Client: The target is RNA 2'-phosphotransferase from unclassified Chloroflexota: MENHETAQENTGLSPRLVKLSKFLSLLLYHRSARFPIPLDEEDYANLDQVLRILKGLPNFRWAGRGDVETVVNTQGRRRFEIDNEGIRIRALRGHETPDATED

The starting nanobody, numbered sequentially along its chain, is: QVQLVESGGGSVQAGGSLRLSCAASGYTFDINSMGWFRQAPGKEREGVAALEDVLDSTYYADSVKGRFTVSLDNAKNTVYLQMNSLKPEDTALYYCAAVRALINDPLSPGSYDYWGQGTQVTVSA

Backbone model:
């Protein structure tokens, strides 16, 4: 269940799911020295590896495949894509960032 | 692009307290690590305290543990440094820093991309 403010600005994600979305952006888009994760030639990471990283972090142990799928599918602007087989996930580049101040 | 503005510096007698604020503006969605650094005249900039938002982690230099507390107000994109039991050795220009990354060394200045202009803290004996 989402509140009105969250649904309009964050496409209905709860506060926990907003933080999960931020972590995924840091992991997959901005790259991470702390949690290096291989990307293939199409810039996808293995979704099971992402889930294992989350499971090892106390503040994300709650997050499973369904939570990641919710983040991917509920956003007002698409930030991530899961492939058709449900095996790989990637951050969408550049155009997913709606903020003009990034210039 | 992110701008950081520190405030709350000033002069205080030893044993006193100050609270520094650092307001972040611009595109802040994926700013994760924010930290406080200080530089006394003739010394290198050193890490004081830092936090990582998505990991709910805080870090402190040994010299300030138990006296300083870093915290974040996510709604205002503002990080705070509560400084208690201040000593003359704490006198320095205090900087706020931030980065869009999951970093290995939160108290290293080299880990950070965005910096404020600094706010002066002076502790007299």

Consultant: All structures and binding changes here are computed predictions, not measurements.

Client: What's the binding verdict on Asp53Trp?

Consultant: Unfavorable: weaker predicted binding, so the starting design stays. Asp53, in the binder's CDR2 loop, forms salt bridges with target Lys19 and Lys22. Tryptophan lies against both and makes a backbone hydrogen bond with Lys19, but that probably cannot replace the negative charge. Binder Ile31 also loses its backbone hydrogen bond to target Lys22.

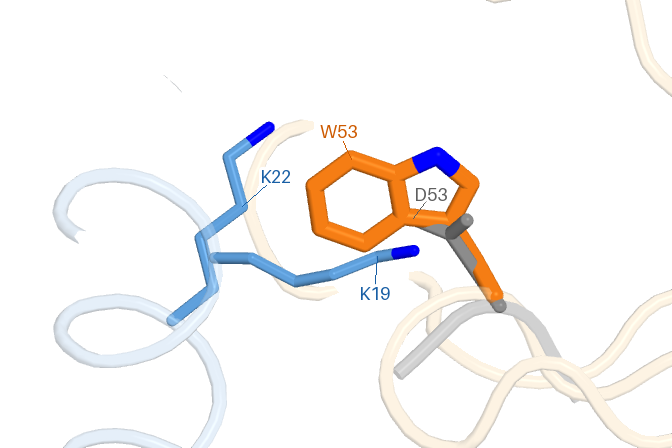
Asp53Trp beside target Lys19 and Lys22, with the old side chain gray, the new one orange and target residues blue. Each close-up shows one of several predicted models, with close polar atoms joined by dashes; a bond that most other predictions lack is treated as absent in the text.

Client: Can Gly26Gln+Glu52Trp out-bind the best design so far?

Consultant: No, it is predicted to fall far short. Binder Gly26, in CDR1, has no stable contact, while Glu52, in CDR2, forms a salt bridge with target Arg34. The variant cannot be placed reliably on the target, and neither substitution can be blamed alone.

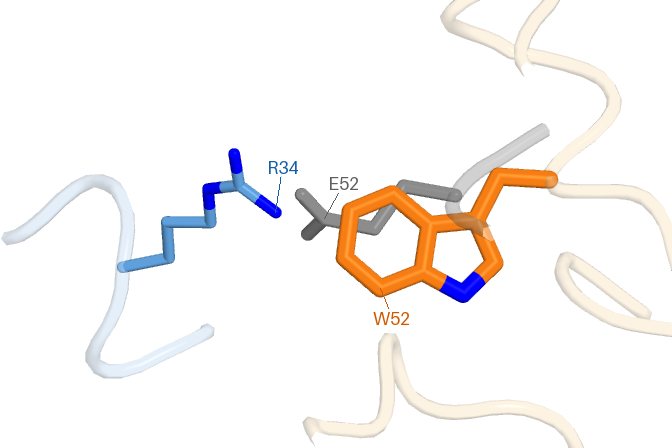
Glu52Trp with target Arg34.

Client: Does Val54Ala reduce the binder's predicted affinity?

Consultant: Yes, it reduces it. Val54, in CDR2, nestles among target Lys19, Lys22, Phe23, Leu26 and Phe60. Alanine keeps the backbone hydrogen bond to target Asn59 but packs only against Phe23. The binder shifts, trading several CDR1 contacts for others, which suggests that valine's nonpolar bulk helps seat it.

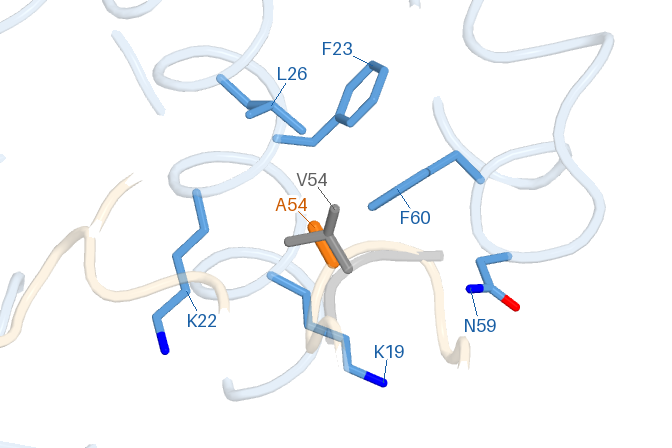
Val54Ala among target Lys19, Lys22, Phe23, Leu26, Asn59 and Phe60.

Client: Is the Gly26Phe design predicted to be the better binder?

Consultant: No, predicted worse. Where glycine has no lasting contact, phenylalanine merely grazes target Glu102. The binder moves, and its Arg100 loses contact with target His30, so the ring seems to disturb more than it adds.

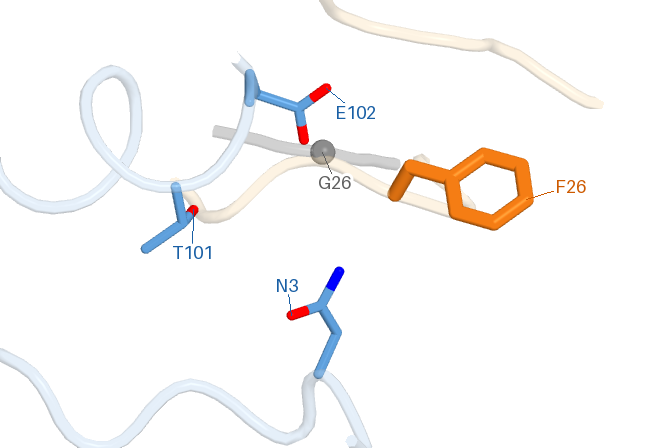
Gly26Phe with target Asn3, Thr101 and Glu102.

Client: What's the verdict on Ser111Asn?

Consultant: Favorable: stronger predicted binding, so Ser111Asn is carried forward. Neither residue at this CDR3 position touches the target consistently, and the contacts don't explain the gain.

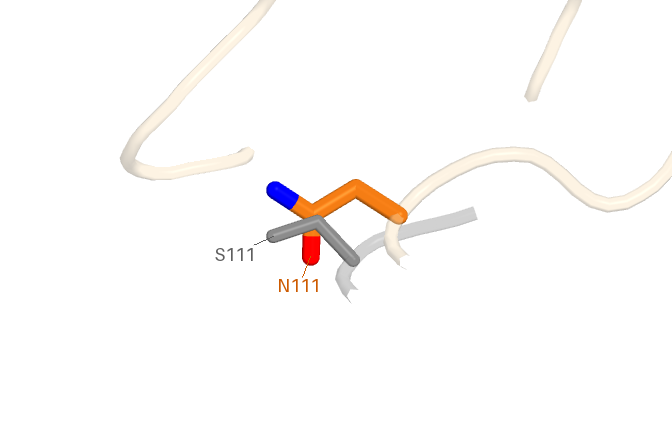
Ser111Asn, with no target residue close enough to draw.

Client: Can Gly26Leu+Leu55His out-bind the best design so far?

Consultant: No, the prediction puts it far behind, with no trustworthy placement. Before the change, binder Gly26 brushes target His4, and Leu55, in CDR2, rests against target Phe23 and Leu57. Polar histidine may suit that greasy patch poorly, but its effect can't be separated from that of Gly26Leu.

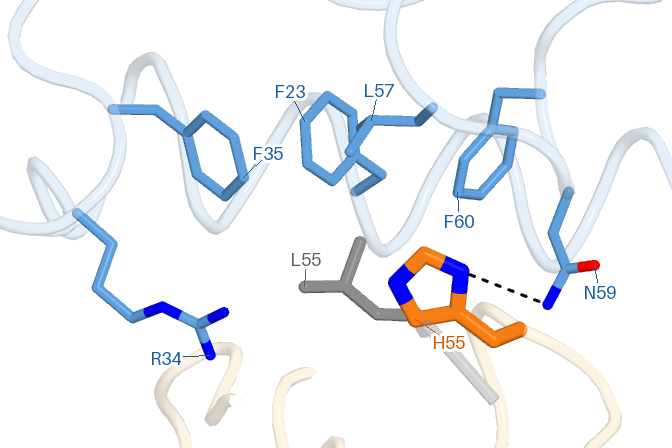
Leu55His with target Phe23, Phe35, Leu57 and Phe60.

Client: Does Phe29Met+Arg100Lys reduce the predicted affinity?

Consultant: No, it raises it, and both substitutions are kept. In CDR1, Phe29 contacts target Lys22 and Arg79, whereas methionine retains only Arg79. In CDR3, lysine preserves arginine's contact with target His30 and adds packing and a salt bridge with target Glu96. Binder Asp30 also meets that glutamate, while binder Leu55 leaves target Phe23. The new charge pair may help, but neither substitution is tried alone.

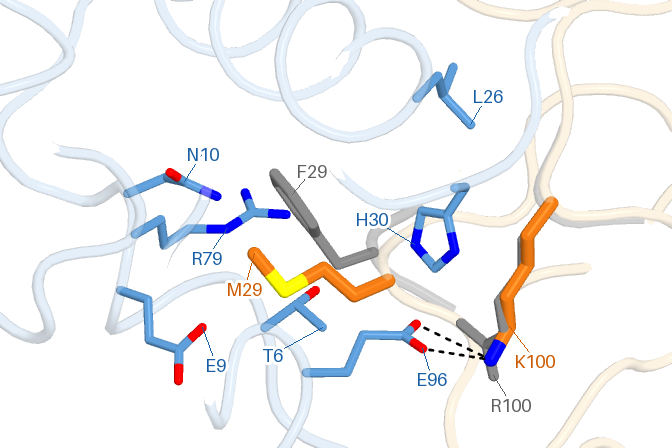
Phe29Met+Arg100Lys with target residues including His30, Arg79 and Glu96.

Client: Is Val54Glu predicted to give the better binder?

Consultant: No, predicted far worse, and no dependable bound arrangement emerges. Valine sits against target Phe23, Leu26 and Phe60, where burying a carboxylate is probably costly, even with target Lys22 nearby. Together with the alanine result, this points to a need for both bulk and nonpolar character.

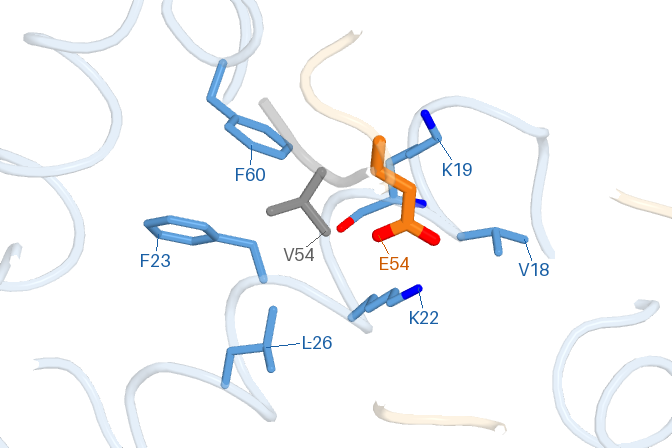
Val54Glu laid onto the earlier design's pose, among target Val18, Lys19, Lys22, Phe23, Leu26 and Phe60.

Client: What's the binding verdict on Asn32Ser?

Consultant: Indifferent: no real predicted change, so it isn't kept. Either side chain at this CDR1 position leans on target Leu26, suggesting that the amide is dispensable. Binder Leu55 picks up target Phe23 and Phe60 without evident benefit.

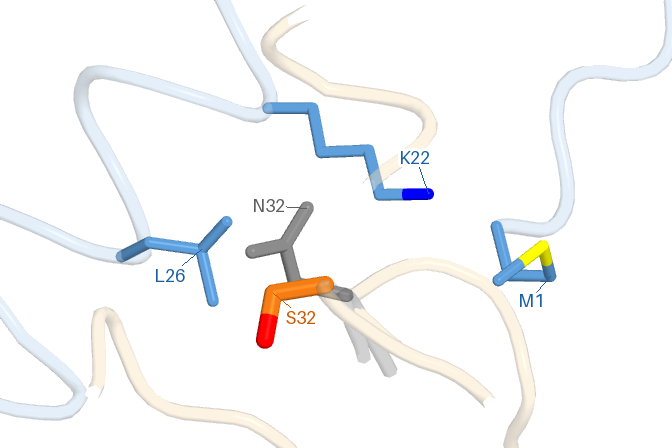
Asn32Ser with target Met1, Lys22 and Leu26.

Client: Can Tyr27Met out-bind the best design so far?

Consultant: No, it is predicted to tie, and tyrosine stays. Tyr27, in CDR1, only skims target His4 and Glu96. Flexible methionine settles against that glutamate but offers no complementary charge, which may be why the contact adds little.

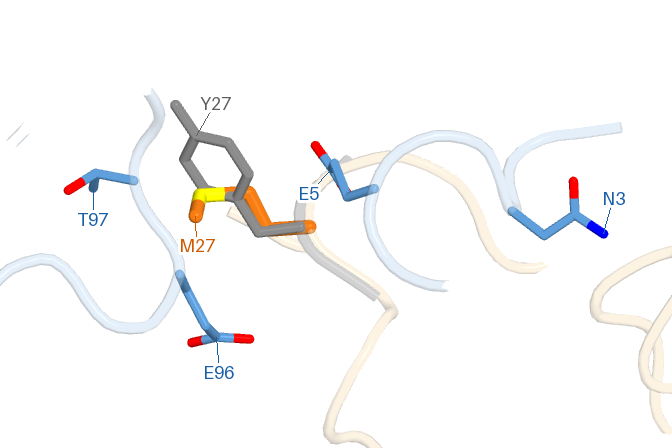
Tyr27Met with target Asn3, Glu5, Glu96 and Thr97.

Client: Does Tyr27Phe+Asp30Trp reduce the predicted affinity?

Consultant: Yes, it reduces it greatly. Phenylalanine loses tyrosine's faint contacts. Asp30, in CDR1, hydrogen-bonds to target Ser25 and His30 and forms a salt bridge with Arg79, despite the like charge of target Glu96 nearby. Tryptophan swaps that network for packing against target Lys22 and Glu96, and binder Met29, Ile31 and Lys100 lose contacts too. Losing the polar network is a plausible cause, though the substitutions aren't separated.

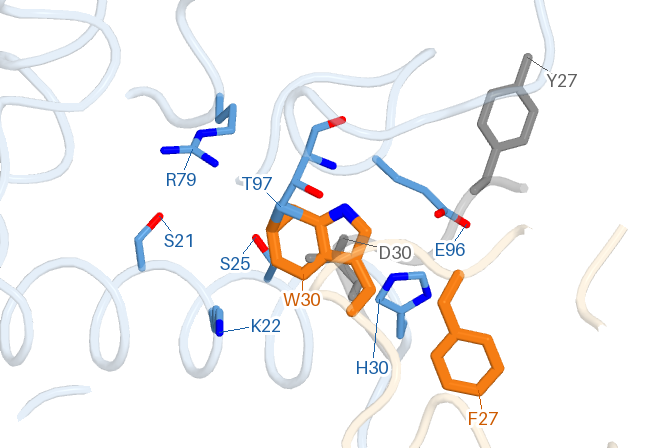
Tyr27Phe+Asp30Trp with target residues including Lys22, Ser25, His30, Arg79 and Glu96.

Client: Is Met29Tyr+Asn104Val predicted to be the better binder?

Consultant: No, predicted worse. Tyrosine lies against target Arg79, as methionine does. In CDR3, valine keeps asparagine's contact with target Ala33 and adds Arg34. These contacts reveal neither the cause nor which substitution is responsible.

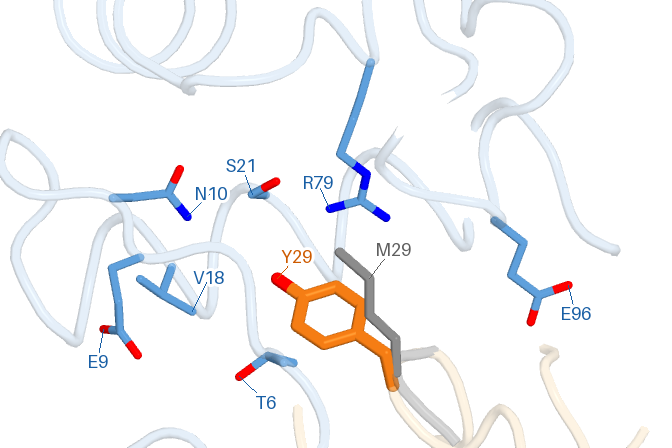
Met29Tyr with target residues including Val18, Ser21, Arg79 and Glu96.

Client: What's the verdict on Ala101Arg?

Consultant: Unfavorable: weaker predicted binding. Ala101, in CDR3, tucks against target Arg31, while arginine only grazes target Leu26 and His30. Neighboring binder Leu102 loses its contact with target Leu27 and its backbone hydrogen bonds with target Arg31 and Ala33. A long, positive side chain beside a target arginine probably keeps the loop from lying close.

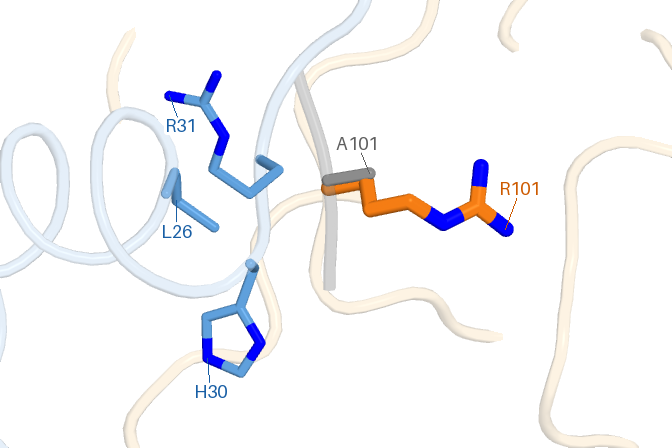
Ala101Arg with target Leu26, His30 and Arg31.

Client: Can Glu52Asp out-bind the best design so far?

Consultant: Yes, it is predicted to, and it is carried forward. The shorter aspartate gives up the salt bridge to target Arg34 and has no persistent contact. Binder Leu55 gains target Phe35, but binder Met29, Asp56 and Ile103 lose their interactions with target Arg79, Lys19 and Arg34, respectively. The contacts don't account for the improvement, though they suggest that Glu52's salt bridge is dispensable.

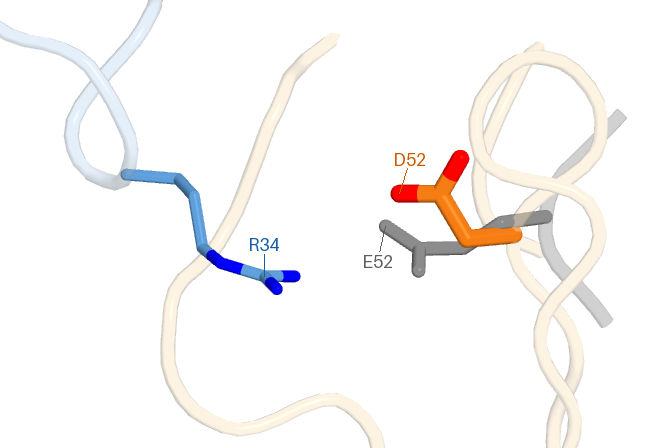
Glu52Asp with target Arg34.

Client: Does Ile31Asp reduce the predicted affinity?

Consultant: Yes, it lowers it. Both residues at this CDR1 position make the backbone hydrogen bond to target Lys22, and binder Leu55 gains target Phe23, so the contacts leave the loss unexplained. Isoleucine might support the loop's shape in a way that charged aspartate cannot.

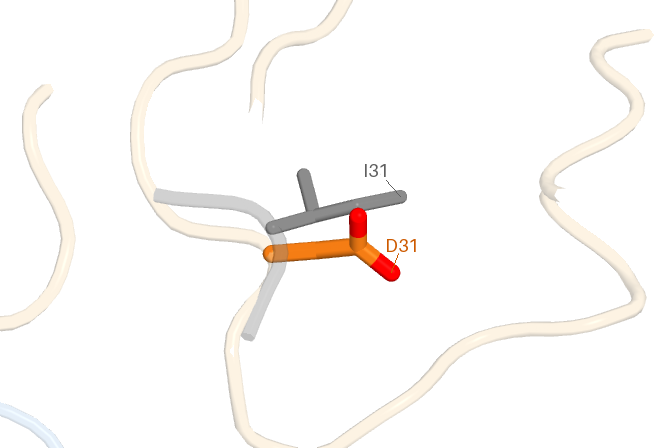
Ile31Asp, with no target residue near enough to draw.

Client: Is Leu102Tyr predicted to give the better binder?

Consultant: No, predicted far worse, with no reliable fit to the target. Leu102, in CDR3, sits among target Phe23, Leu26, Leu27, Ser32 and Phe35, while its backbone hydrogen-bonds to the backbone of target Arg31, Ala33 and Arg34. Tyrosine's larger ring and polar hydroxyl probably don't fit this mostly hydrophobic pocket.

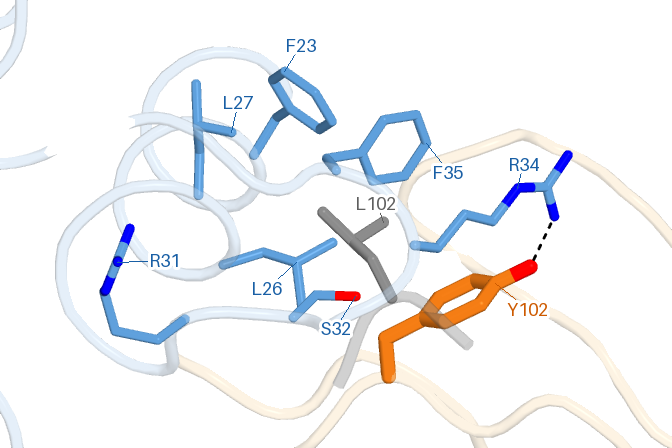
Leu102Tyr among target Phe23, Leu26, Leu27, Arg31, Ser32, Arg34 and Phe35.

Client: Which design is best overall?

Consultant: Phe29Met+Glu52Asp+Arg100Lys+Ser111Asn, which has a confidently modelled interface and is predicted to bind far better than the start: QVQLVESGGGSVQAGGSLRLSCAASGYTMDINSMGWFRQAPGKEREGVAALDDVLDSTYYADSVKGRFTVSLDNAKNTVYLQMNSLKPEDTALYYCAAVKALINDPLSPGNYDYWGQGTQVTVSA

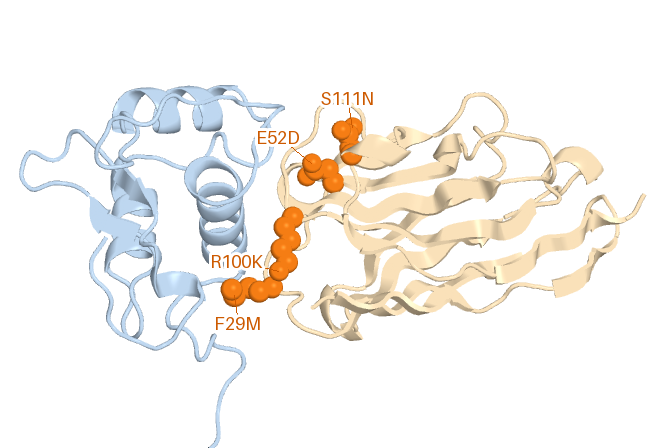
The whole final complex, with the target pale blue, the binder pale orange and side chains that differ from the start as orange spheres.

Client: What does this target want from a binder?

Consultant: The predictions favor medium-sized aliphatic side chains at binder positions 54 and 102, against the hydrophobic surface around target Phe23 and Leu26, with binder Leu55 alongside. Around that core, they favor binder Asp53 facing target Lys19 and Lys22, and probably binder Asp30 facing target Ser25, His30 and Arg79. A small residue at binder position 101 appears to let CDR3 pair with the target's backbone, and binder Asp113 adds a salt bridge to target Arg31.

They also favor binder Ile31, Asp52 and Asn111, for reasons the contacts don't show, and Met29 with Lys100 as a pair. On the binder, they argue against shrinking or charging position 54, putting tryptophan at 53 or tyrosine at 102, and placing arginine at 101. Gly26 also seems best left alone, since every design replacing it is predicted to bind more weakly, though only phenylalanine is tried by itself.